# A nanobody on the strands and loops of an SsgA family regulator

The surface this nanobody covers is a patch of β-strands and neighboring loops, where hydrophobic and aromatic side chains lie beside a pair of glutamates. It belongs to an SsgA family sporulation and cell division regulator from an unclassified Kitasatospora. Every structure here is predicted, and every binding outcome is computed from those models, not measured.

Target sequence: MNHLIEDVVEACILGPAPQMIRICARYASDDPLALTLGFPARASVRPCEDVETEWTAARDLFAAGLEALSGHGDIRVGPWEEGYTQIQIHGTEGCALVVLRTDELARFLDRTYRAVPAGEESSFIDCPDTVAELLGDRS

Starting nanobody (VHH): QVQLQESGGGLVQAGGSLRLSCAASGNISSIMIMGWYRQAPGKEREFVAAIFPRGTTTYADSVKGRFTISRDNAKNTVYLQMNSLKPEDTAVYYCASNLPRYWGQGTQVTVSS

Predicted complex (target, then binder):
């Protein structure tokens, strides 16, 4: 069964000036290894409907980041200060830093792991007959 | 609802120091970040410094090294220590929380050359 899990999370973007923003956390069971953060245009009341920019990384990266600064590539996740989590987004023009409440991230992750348990992600890929599909209707 | 009350502004000569205070009251548990903005006549309000509940800080480049933000959690008060003041620091300084949801009324800082 496919699940789409979304939540609106309050975050602080630490650029040249700190800015509170509501962002969208999204997880779909048909892409069960990934978690996406959606950043709306400024002043959005519906951040999951108004996503302008997305950043996708491994679900397990976010989970590891609850405990220690973790990651490689464009996204790193780790503790900020007690009760807060930092997400470092490394682009070609520099690093953006996003801070959000740890309990909100942990609650969202818990919802995703209840839907698709750790280690069982491959059973939720909605193409168990990928070889058969590539070979056509030869079954 | 959060109320913010600034104090400590005034007139100071260039090179001098001044300390601003901001006391918060009301729904304190809703505060994620507190800080200071400033607005000079004819200019847009600009960020100065901010502090998270456990003391993590961030500063505008123009004040880094000269200004220090700190907090006293027992008094729900945030301080801005301004050293090495310059005439371009002249502005109304505003305390803010959950940037920029709640604002104080502002306190004037004037730096004479």
């Amino acid at each position: 069964m496919n699940h789409l899990i979304e939540d609106v999370v309050e975050a602080c973007i630490l650029g040249p000036a700190p800015q509170m923003i509501r962002i969208c956390a999204r997880y779909a069971s048909d892409d069960p290894l990934a978690l996406t953060l959606g950043f709306p245009a400024r002043a959005s009341v519906r951040p999951c409907e108004d996503v302008e920019t997305e950043w996708t990384a491994a679900r397990d990266l976010f989970a590891a980041g609850l405990e220690a600064l973790s990651g490689h590539g464009d996204i790193r996740v780790g503790p900020w200060e007690e009760g807060y989590t930092q997400i470092q987004i490394h682009g070609t023009e520099g690093c953006a830093l996003v801070v959000l409440r740890t309990d909100e991230l942990a609650r969202f992750l818990d919802r995703t792991y209840r839907a698709v348990p750790a280690g069982e992600e491959s059973s939720f890929i909605d193409c168990p007959d990928t070889v058969a599909e590539l070979l056509g209707d030869r079954s | 609802q959060v109320q913010l009350q600034e104090s400590g502004g005034g007139l100071v000569q260039a090179g001098g120091s001044l300390r601003l205070s901001c006391a918060a009251s009301g729904n304190i548990s809703s505060i994620m970040i507190m800080g200071w903005y400033r607005q000079a006549p004819g200019k847009e309000r600009e960020f100065v410094a901010a502090i998270f509940p456990r003391g993590t800080t961030t500063y505008a480049d123009s004040v880094k090294g000269r200004f220090t933000i700190s907090r006293d959690n027992a008094k729900n008060t945030v301080y801005l220590q301004m050293n090495s003041l310059k005439p371009e620091d002249t502005a109304v300084y505003y305390c803010a929380s959950n940037l920029p949801r709640y604002w104080g009324q502002g306190t004037q800082v004037t730096v004479s050359s």

Residues are numbered sequentially along each chain, without an antibody numbering scheme. Each variant is compared with its parent, the best design up to that point.

## CDR2 and the hydrophobic patch

The first variant pairs A50L with F52V, both in CDR2. In the parent, A50 only grazes target P18, while F52 rests against target C12, L14, W80, E81 and V99. Modelled with the target, this variant appears to be a much weaker binder. It has no reliable docked position, so its contacts cannot be read. Valine may be too short to replace the ring, or leucine may crowd P18, but the two effects cannot be separated.

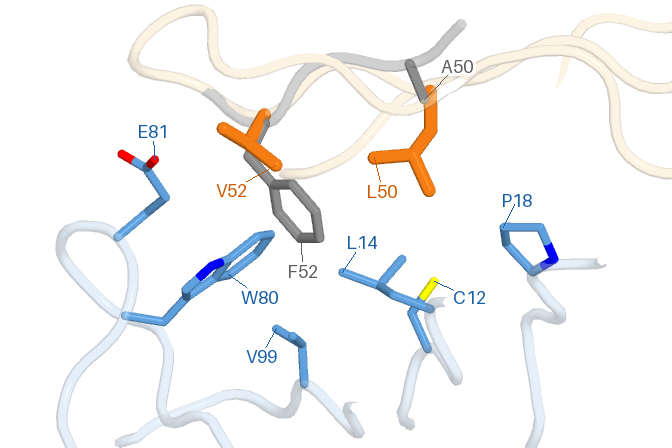
A50L and F52V with target C12, L14, P18, W80, E81 and V99, showing old side chains in gray, new ones in orange and target residues in blue. In every panel, a dashed line is a polar contact in that particular model; the text counts only contacts that most of the models share.

T57A trims a CDR2 threonine that makes no lasting contact with the target. The predicted verdict on binding is favorable, and T57A is carried forward. Alanine makes no lasting contact either, and binder M32 loses its contact with target V99. The contacts do not explain the gain, though an effect on the shape of CDR2 is possible.

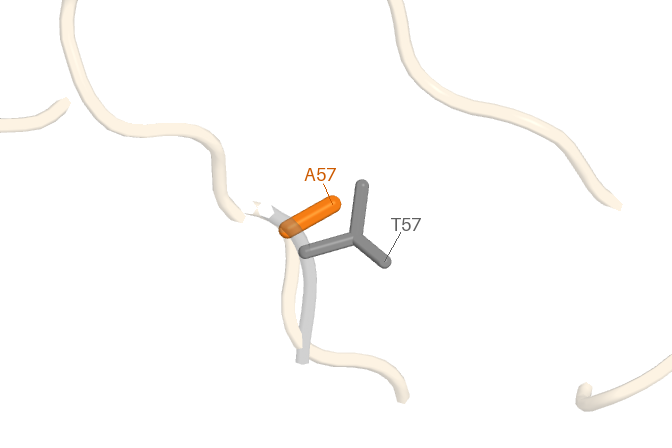
T57A, with no target residue near enough to be drawn.

Next door, T56Y replaces a threonine that lies against target W80 and hydrogen-bonds to target E81 through both its backbone and its side chain. With tyrosine in place, the nanobody is expected to bind far more loosely. No trustworthy complex emerges. Tyrosine has a hydroxyl too, but holds it much farther from the backbone, so it probably cannot reproduce threonine's close fit to E81.

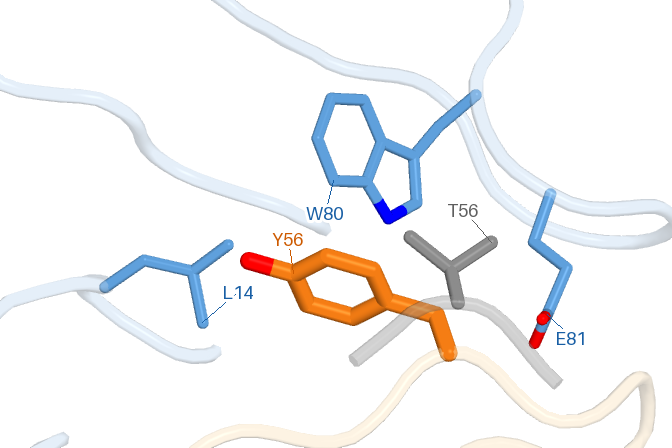
T56Y with target L14, W80 and E81.

## The CDR1 side of the interface

I33M changes a CDR1 isoleucine that touches target P18 and M20. Assessed against the target, the variant shows a loss in predicted affinity. Methionine touches the same two residues, and binder Y37 gains a hydrogen bond to the P18 backbone. Meanwhile, binder L99 trades its backbone hydrogen bond with target M20 for a packing contact. The flexible, unbranched side chain may seat this region less well than isoleucine does.

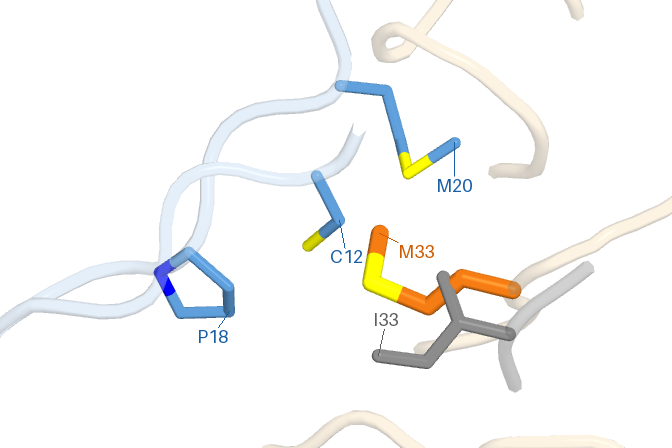
I33M with target C12, P18 and M20.

S30I puts a branched hydrophobic residue in place of a CDR1 serine that only brushes target R101. Here, computed binding holds about level, and the parent stays as it is. Isoleucine makes equally little contact with R101, and a new contact between binder M32 and target L100 brings no evident benefit.

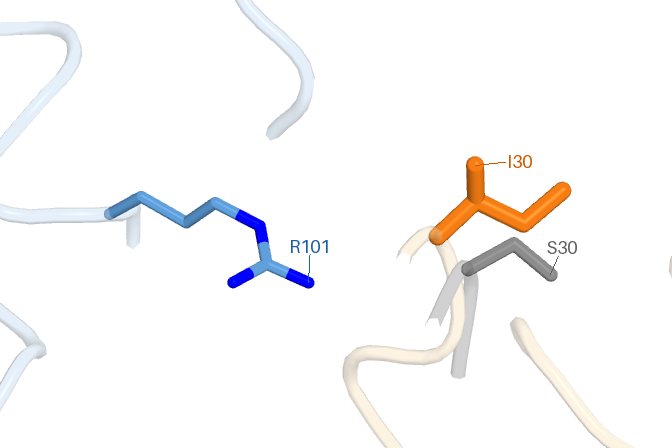
S30I beside target R101.

## The CDR2 turn and the glutamate pair

R54Y replaces a CDR2 arginine that lies against target E81, hydrogen-bonds to it through the binder's backbone and forms a salt bridge with target E82. Applied to this parent, the mutation is predicted to be highly detrimental to binding. The variant cannot be placed on the target with confidence. A rigid, neutral ring is plausibly a poor substitute for a flexible, positive side chain beside two acidic residues.

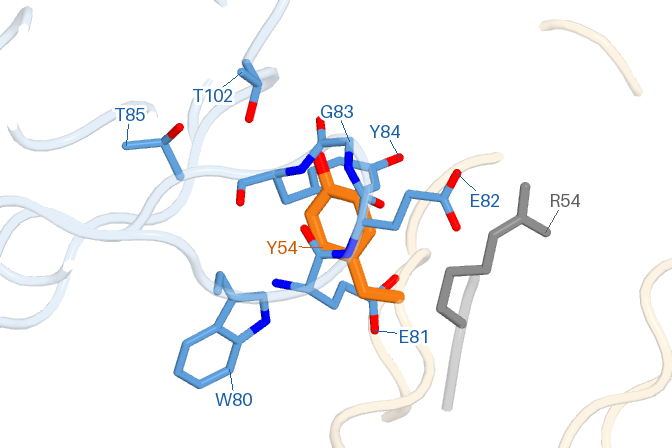
The R54Y variant laid onto the parent's pose, with target residues including W80, E81, E82 and Y84.

P53M alters the preceding proline, which sits against target Y84. In the modelled complex, this variant looks like a weaker binder. Methionine still reaches Y84, but binder F52 loses contact with target W80. Proline restricts the backbone, so it may help hold the turn in a shape that positions its neighbors.

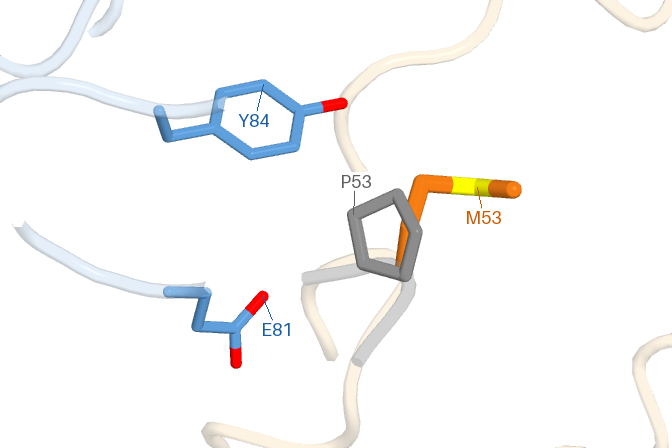
P53M with target E81 and Y84.

P53L replaces that same proline against target Y84 with leucine. The computed binding verdict is strongly unfavorable. Leucine hardly reaches Y84. Both replacements are hydrophobic and larger than proline, which suggests that the compact ring and its backbone geometry matter more here than added greasy surface.

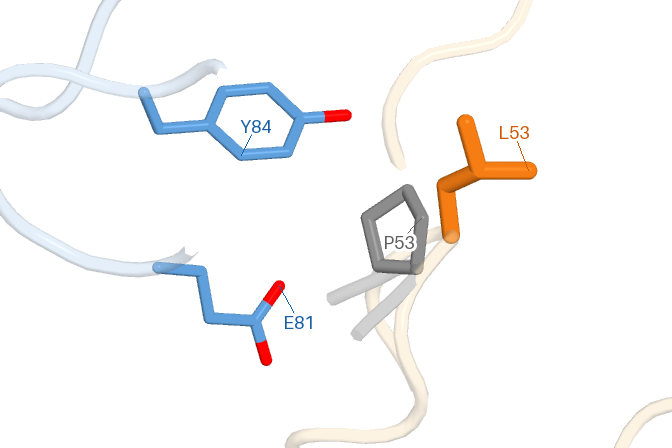
P53L with target E81 and Y84.

The next variant combines F52Y and R54S. In the current parent, F52 contacts target C12, L14, W80 and V99, while R54 engages target E81 and E82. With both mutations made, the nanobody is predicted to hold the target much more loosely. The model finds no convincing bound arrangement. Adding a hydroxyl to a hydrophobic contact and removing a positive charge near the glutamates could each be costly, and this variant cannot divide the blame.

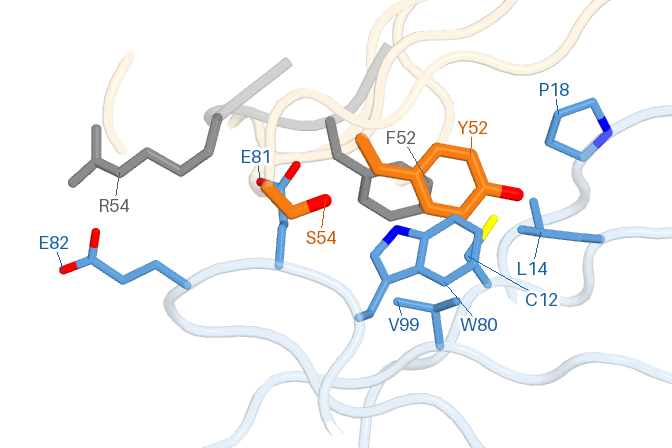
The F52Y and R54S variant laid onto the parent's pose, with target C12, L14, P18, W80, E81, E82 and V99.

R54L changes only the arginine that meets target E81 and pairs with target E82. Evaluated against the target, it gives a large drop in computed affinity. Leucine keeps the backbone hydrogen bond and the packing with E81, but the salt bridge is gone, and binder I33 loses contact with target P18. Keeping the E81 contacts is apparently not enough, and the position may need a positive side chain that reaches E82.

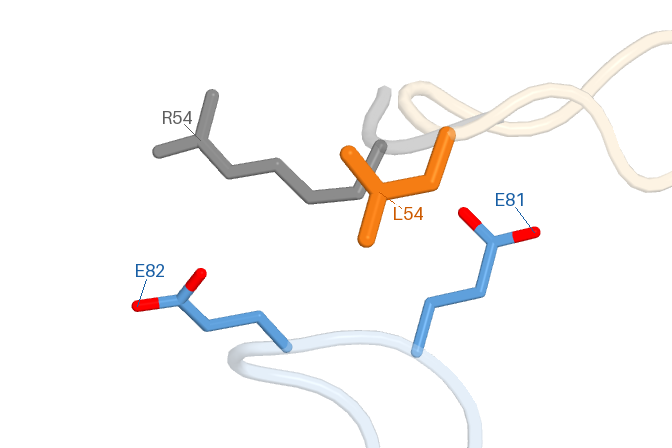
R54L with target E81 and E82.

## Around the rim of the site

Back in CDR1, S30F puts an aromatic ring on the serine position that skims target R101. In this case, predicted binding worsens sharply. Phenylalanine also makes only glancing contact with R101, so the contacts leave the loss unexplained. Since isoleucine is tolerated here, the ring's size or shape is a likelier cause than hydrophobicity alone.

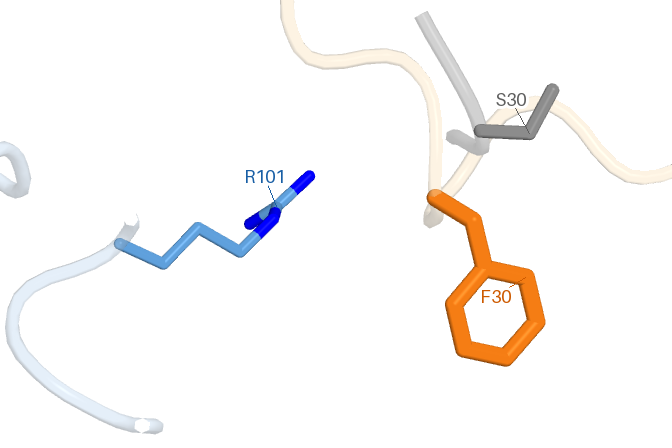
S30F beside target R101.

R54K and P100G change two loops at once. R54 is the CDR2 partner of target E81 and E82, while binder P100, in CDR3, has no persistent target contact. Together, the mutations are predicted to be highly beneficial for binding, and both join T57A in the parent.

Lysine keeps the backbone hydrogen bond to E81 and lies against both glutamates, although no salt bridge is seen. Glycine has no persistent contact, but its neighbor L99 gains packing with target Q19 and M20, and binder F52 now reaches target Y84. Binder I33 lets go of target P18 and M20, and framework residue F47 loses target A17. Lysine preserves the positive charge, and glycine may free CDR3 to settle against the target, but neither mutation is tested alone, so the credit belongs to the pair.

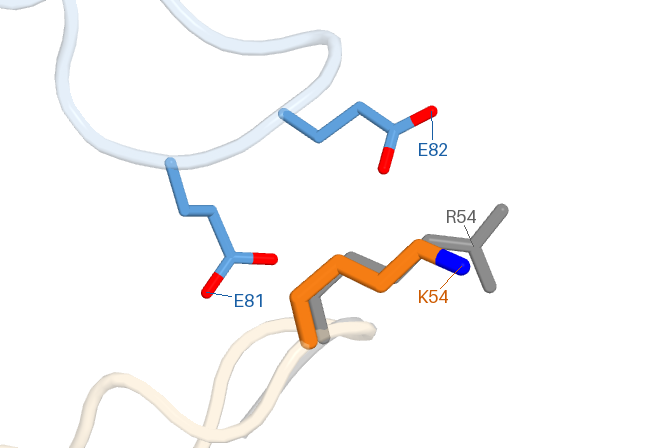
R54K with target E81 and E82.

## Hydrophobic contacts of CDR2 and CDR1

F52Y now comes by itself, adding a hydroxyl to the ring that touches target C12, L14, W80, E81, Y84 and V99. Modelled in complex, the variant seems a far weaker binder. No dependable binding pose is found. The hydroxyl probably lacks room or a hydrogen-bond partner in this mostly nonpolar setting. Every variant that replaces F52 fares badly, and this one isolates the position.

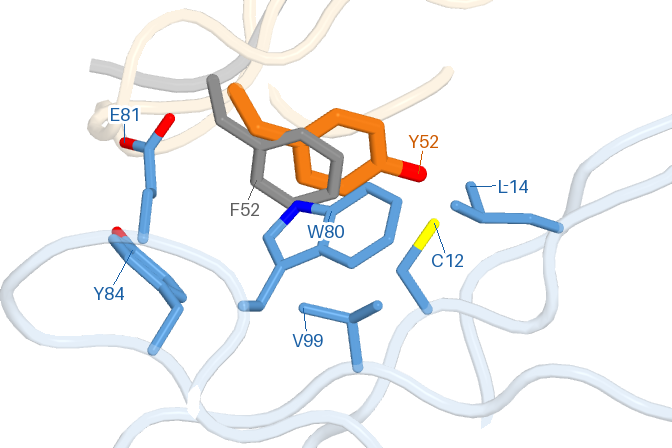
The F52Y variant laid onto the parent's pose, with target C12, L14, W80, E81, Y84 and V99.

M32I swaps a CDR1 methionine that spans target M20 and Y84 for isoleucine. For binding, the predicted verdict is unfavorable. Isoleucine keeps Y84 but loses M20, and the backbone of binder S29 loses a hydrogen bond to target R101. A new contact between binder L99 and target C12 does not make up the difference. Methionine's longer, more flexible chain probably lets it bridge the two target residues.

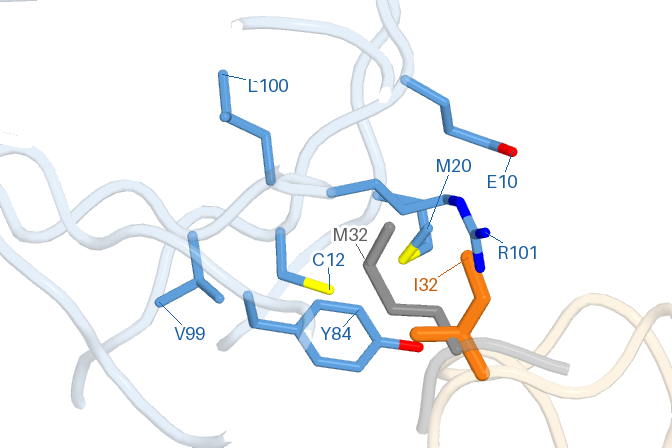
M32I with target residues including C12, M20, Y84, V99 and R101.

## Along CDR3

R101E reverses the charge of the binder's own R101, a CDR3 residue with no consistent target contact. Once the mutation is made, the nanobody is expected to bind much as before, and the parent is kept. Glutamate makes no consistent contact either, which suggests that charge at this position matters little to the interface.

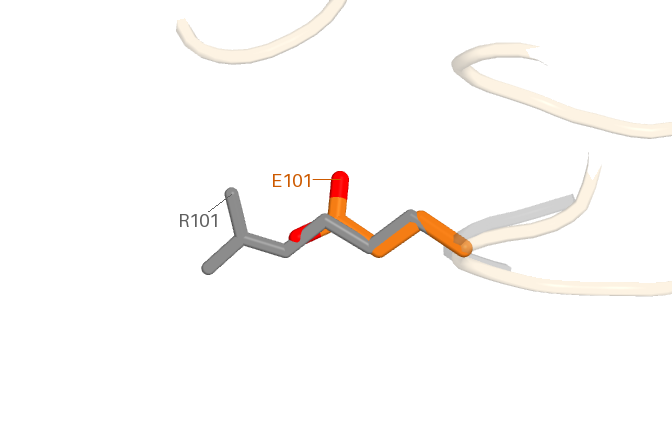
Binder mutation R101E, with no target residue close enough to be shown.

L99F enlarges the CDR3 leucine that nestles against target P18, Q19 and M20. Set against the target, the variant shows a steep loss in predicted affinity. Its placement is too uncertain to give contacts. A broad, rigid ring may simply not fit where leucine does.

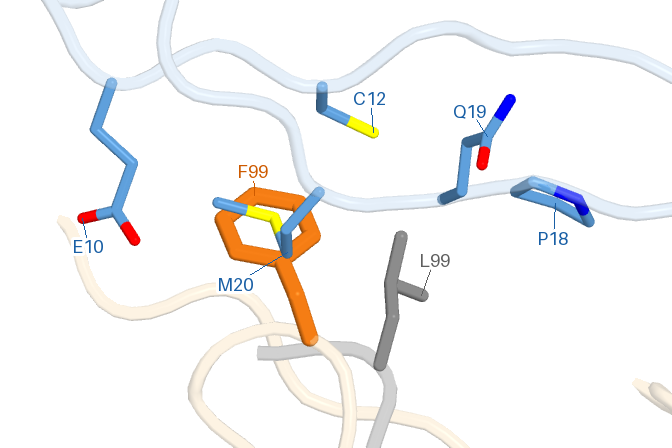
The L99F variant laid onto the parent's pose, with target E10, C12, P18, Q19 and M20.

## The whole interface

The best design overall carries R54K, T57A and P100G. It is predicted to bind far better than the starting nanobody, and its interface is modelled with confidence.

Final sequence: QVQLQESGGGLVQAGGSLRLSCAASGNISSIMIMGWYRQAPGKEREFVAAIFPKGTATYADSVKGRFTISRDNAKNTVYLQMNSLKPEDTAVYYCASNLGRYWGQGTQVTVSS

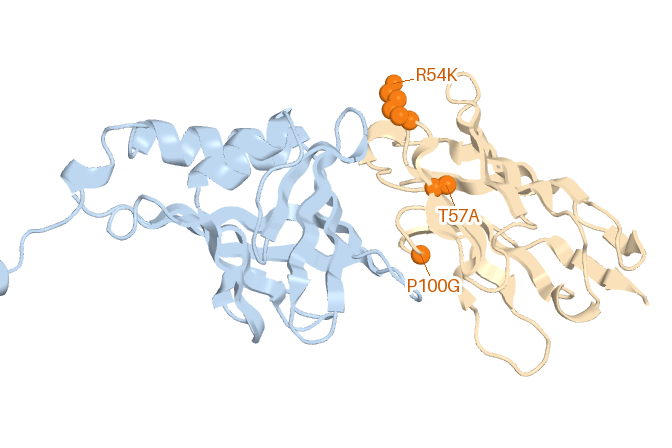
The final complex, with the target in pale blue, the binder in pale orange and the side chains that differ from the start as orange spheres.

The predictions favor an interface built around CDR2. That means phenylalanine at binder position 52 on the hydrophobic patch, proline at 53 against target Y84, and threonine at 56 touching target W80 and hydrogen-bonding to target E81. At 54 they favor a long, positive side chain beside target E81 and E82, with the backbones of binder residues 54 to 56 all bonding to E81.

Elsewhere, they favor a flexible methionine at binder position 32 between target M20 and Y84, and leucine at 99 along target P18, Q19 and M20. Binder F47 and N98 add contacts with target P18 and M20, respectively, though neither is varied. Small residues next to the contact positions also appear useful: alanine at 57, and glycine at 100 when paired with lysine at 54.

The models argue against tyrosine at binder positions 52 and 56, neutral replacements at 54, larger hydrophobic residues at 53, and phenylalanine at 30 or 99. They also disfavor isoleucine at 32 and methionine at 33. No variant that enlarges a side chain improves predicted binding, so the favored approach is to preserve the chemistry of the main contacts and explore the loop residues beside them.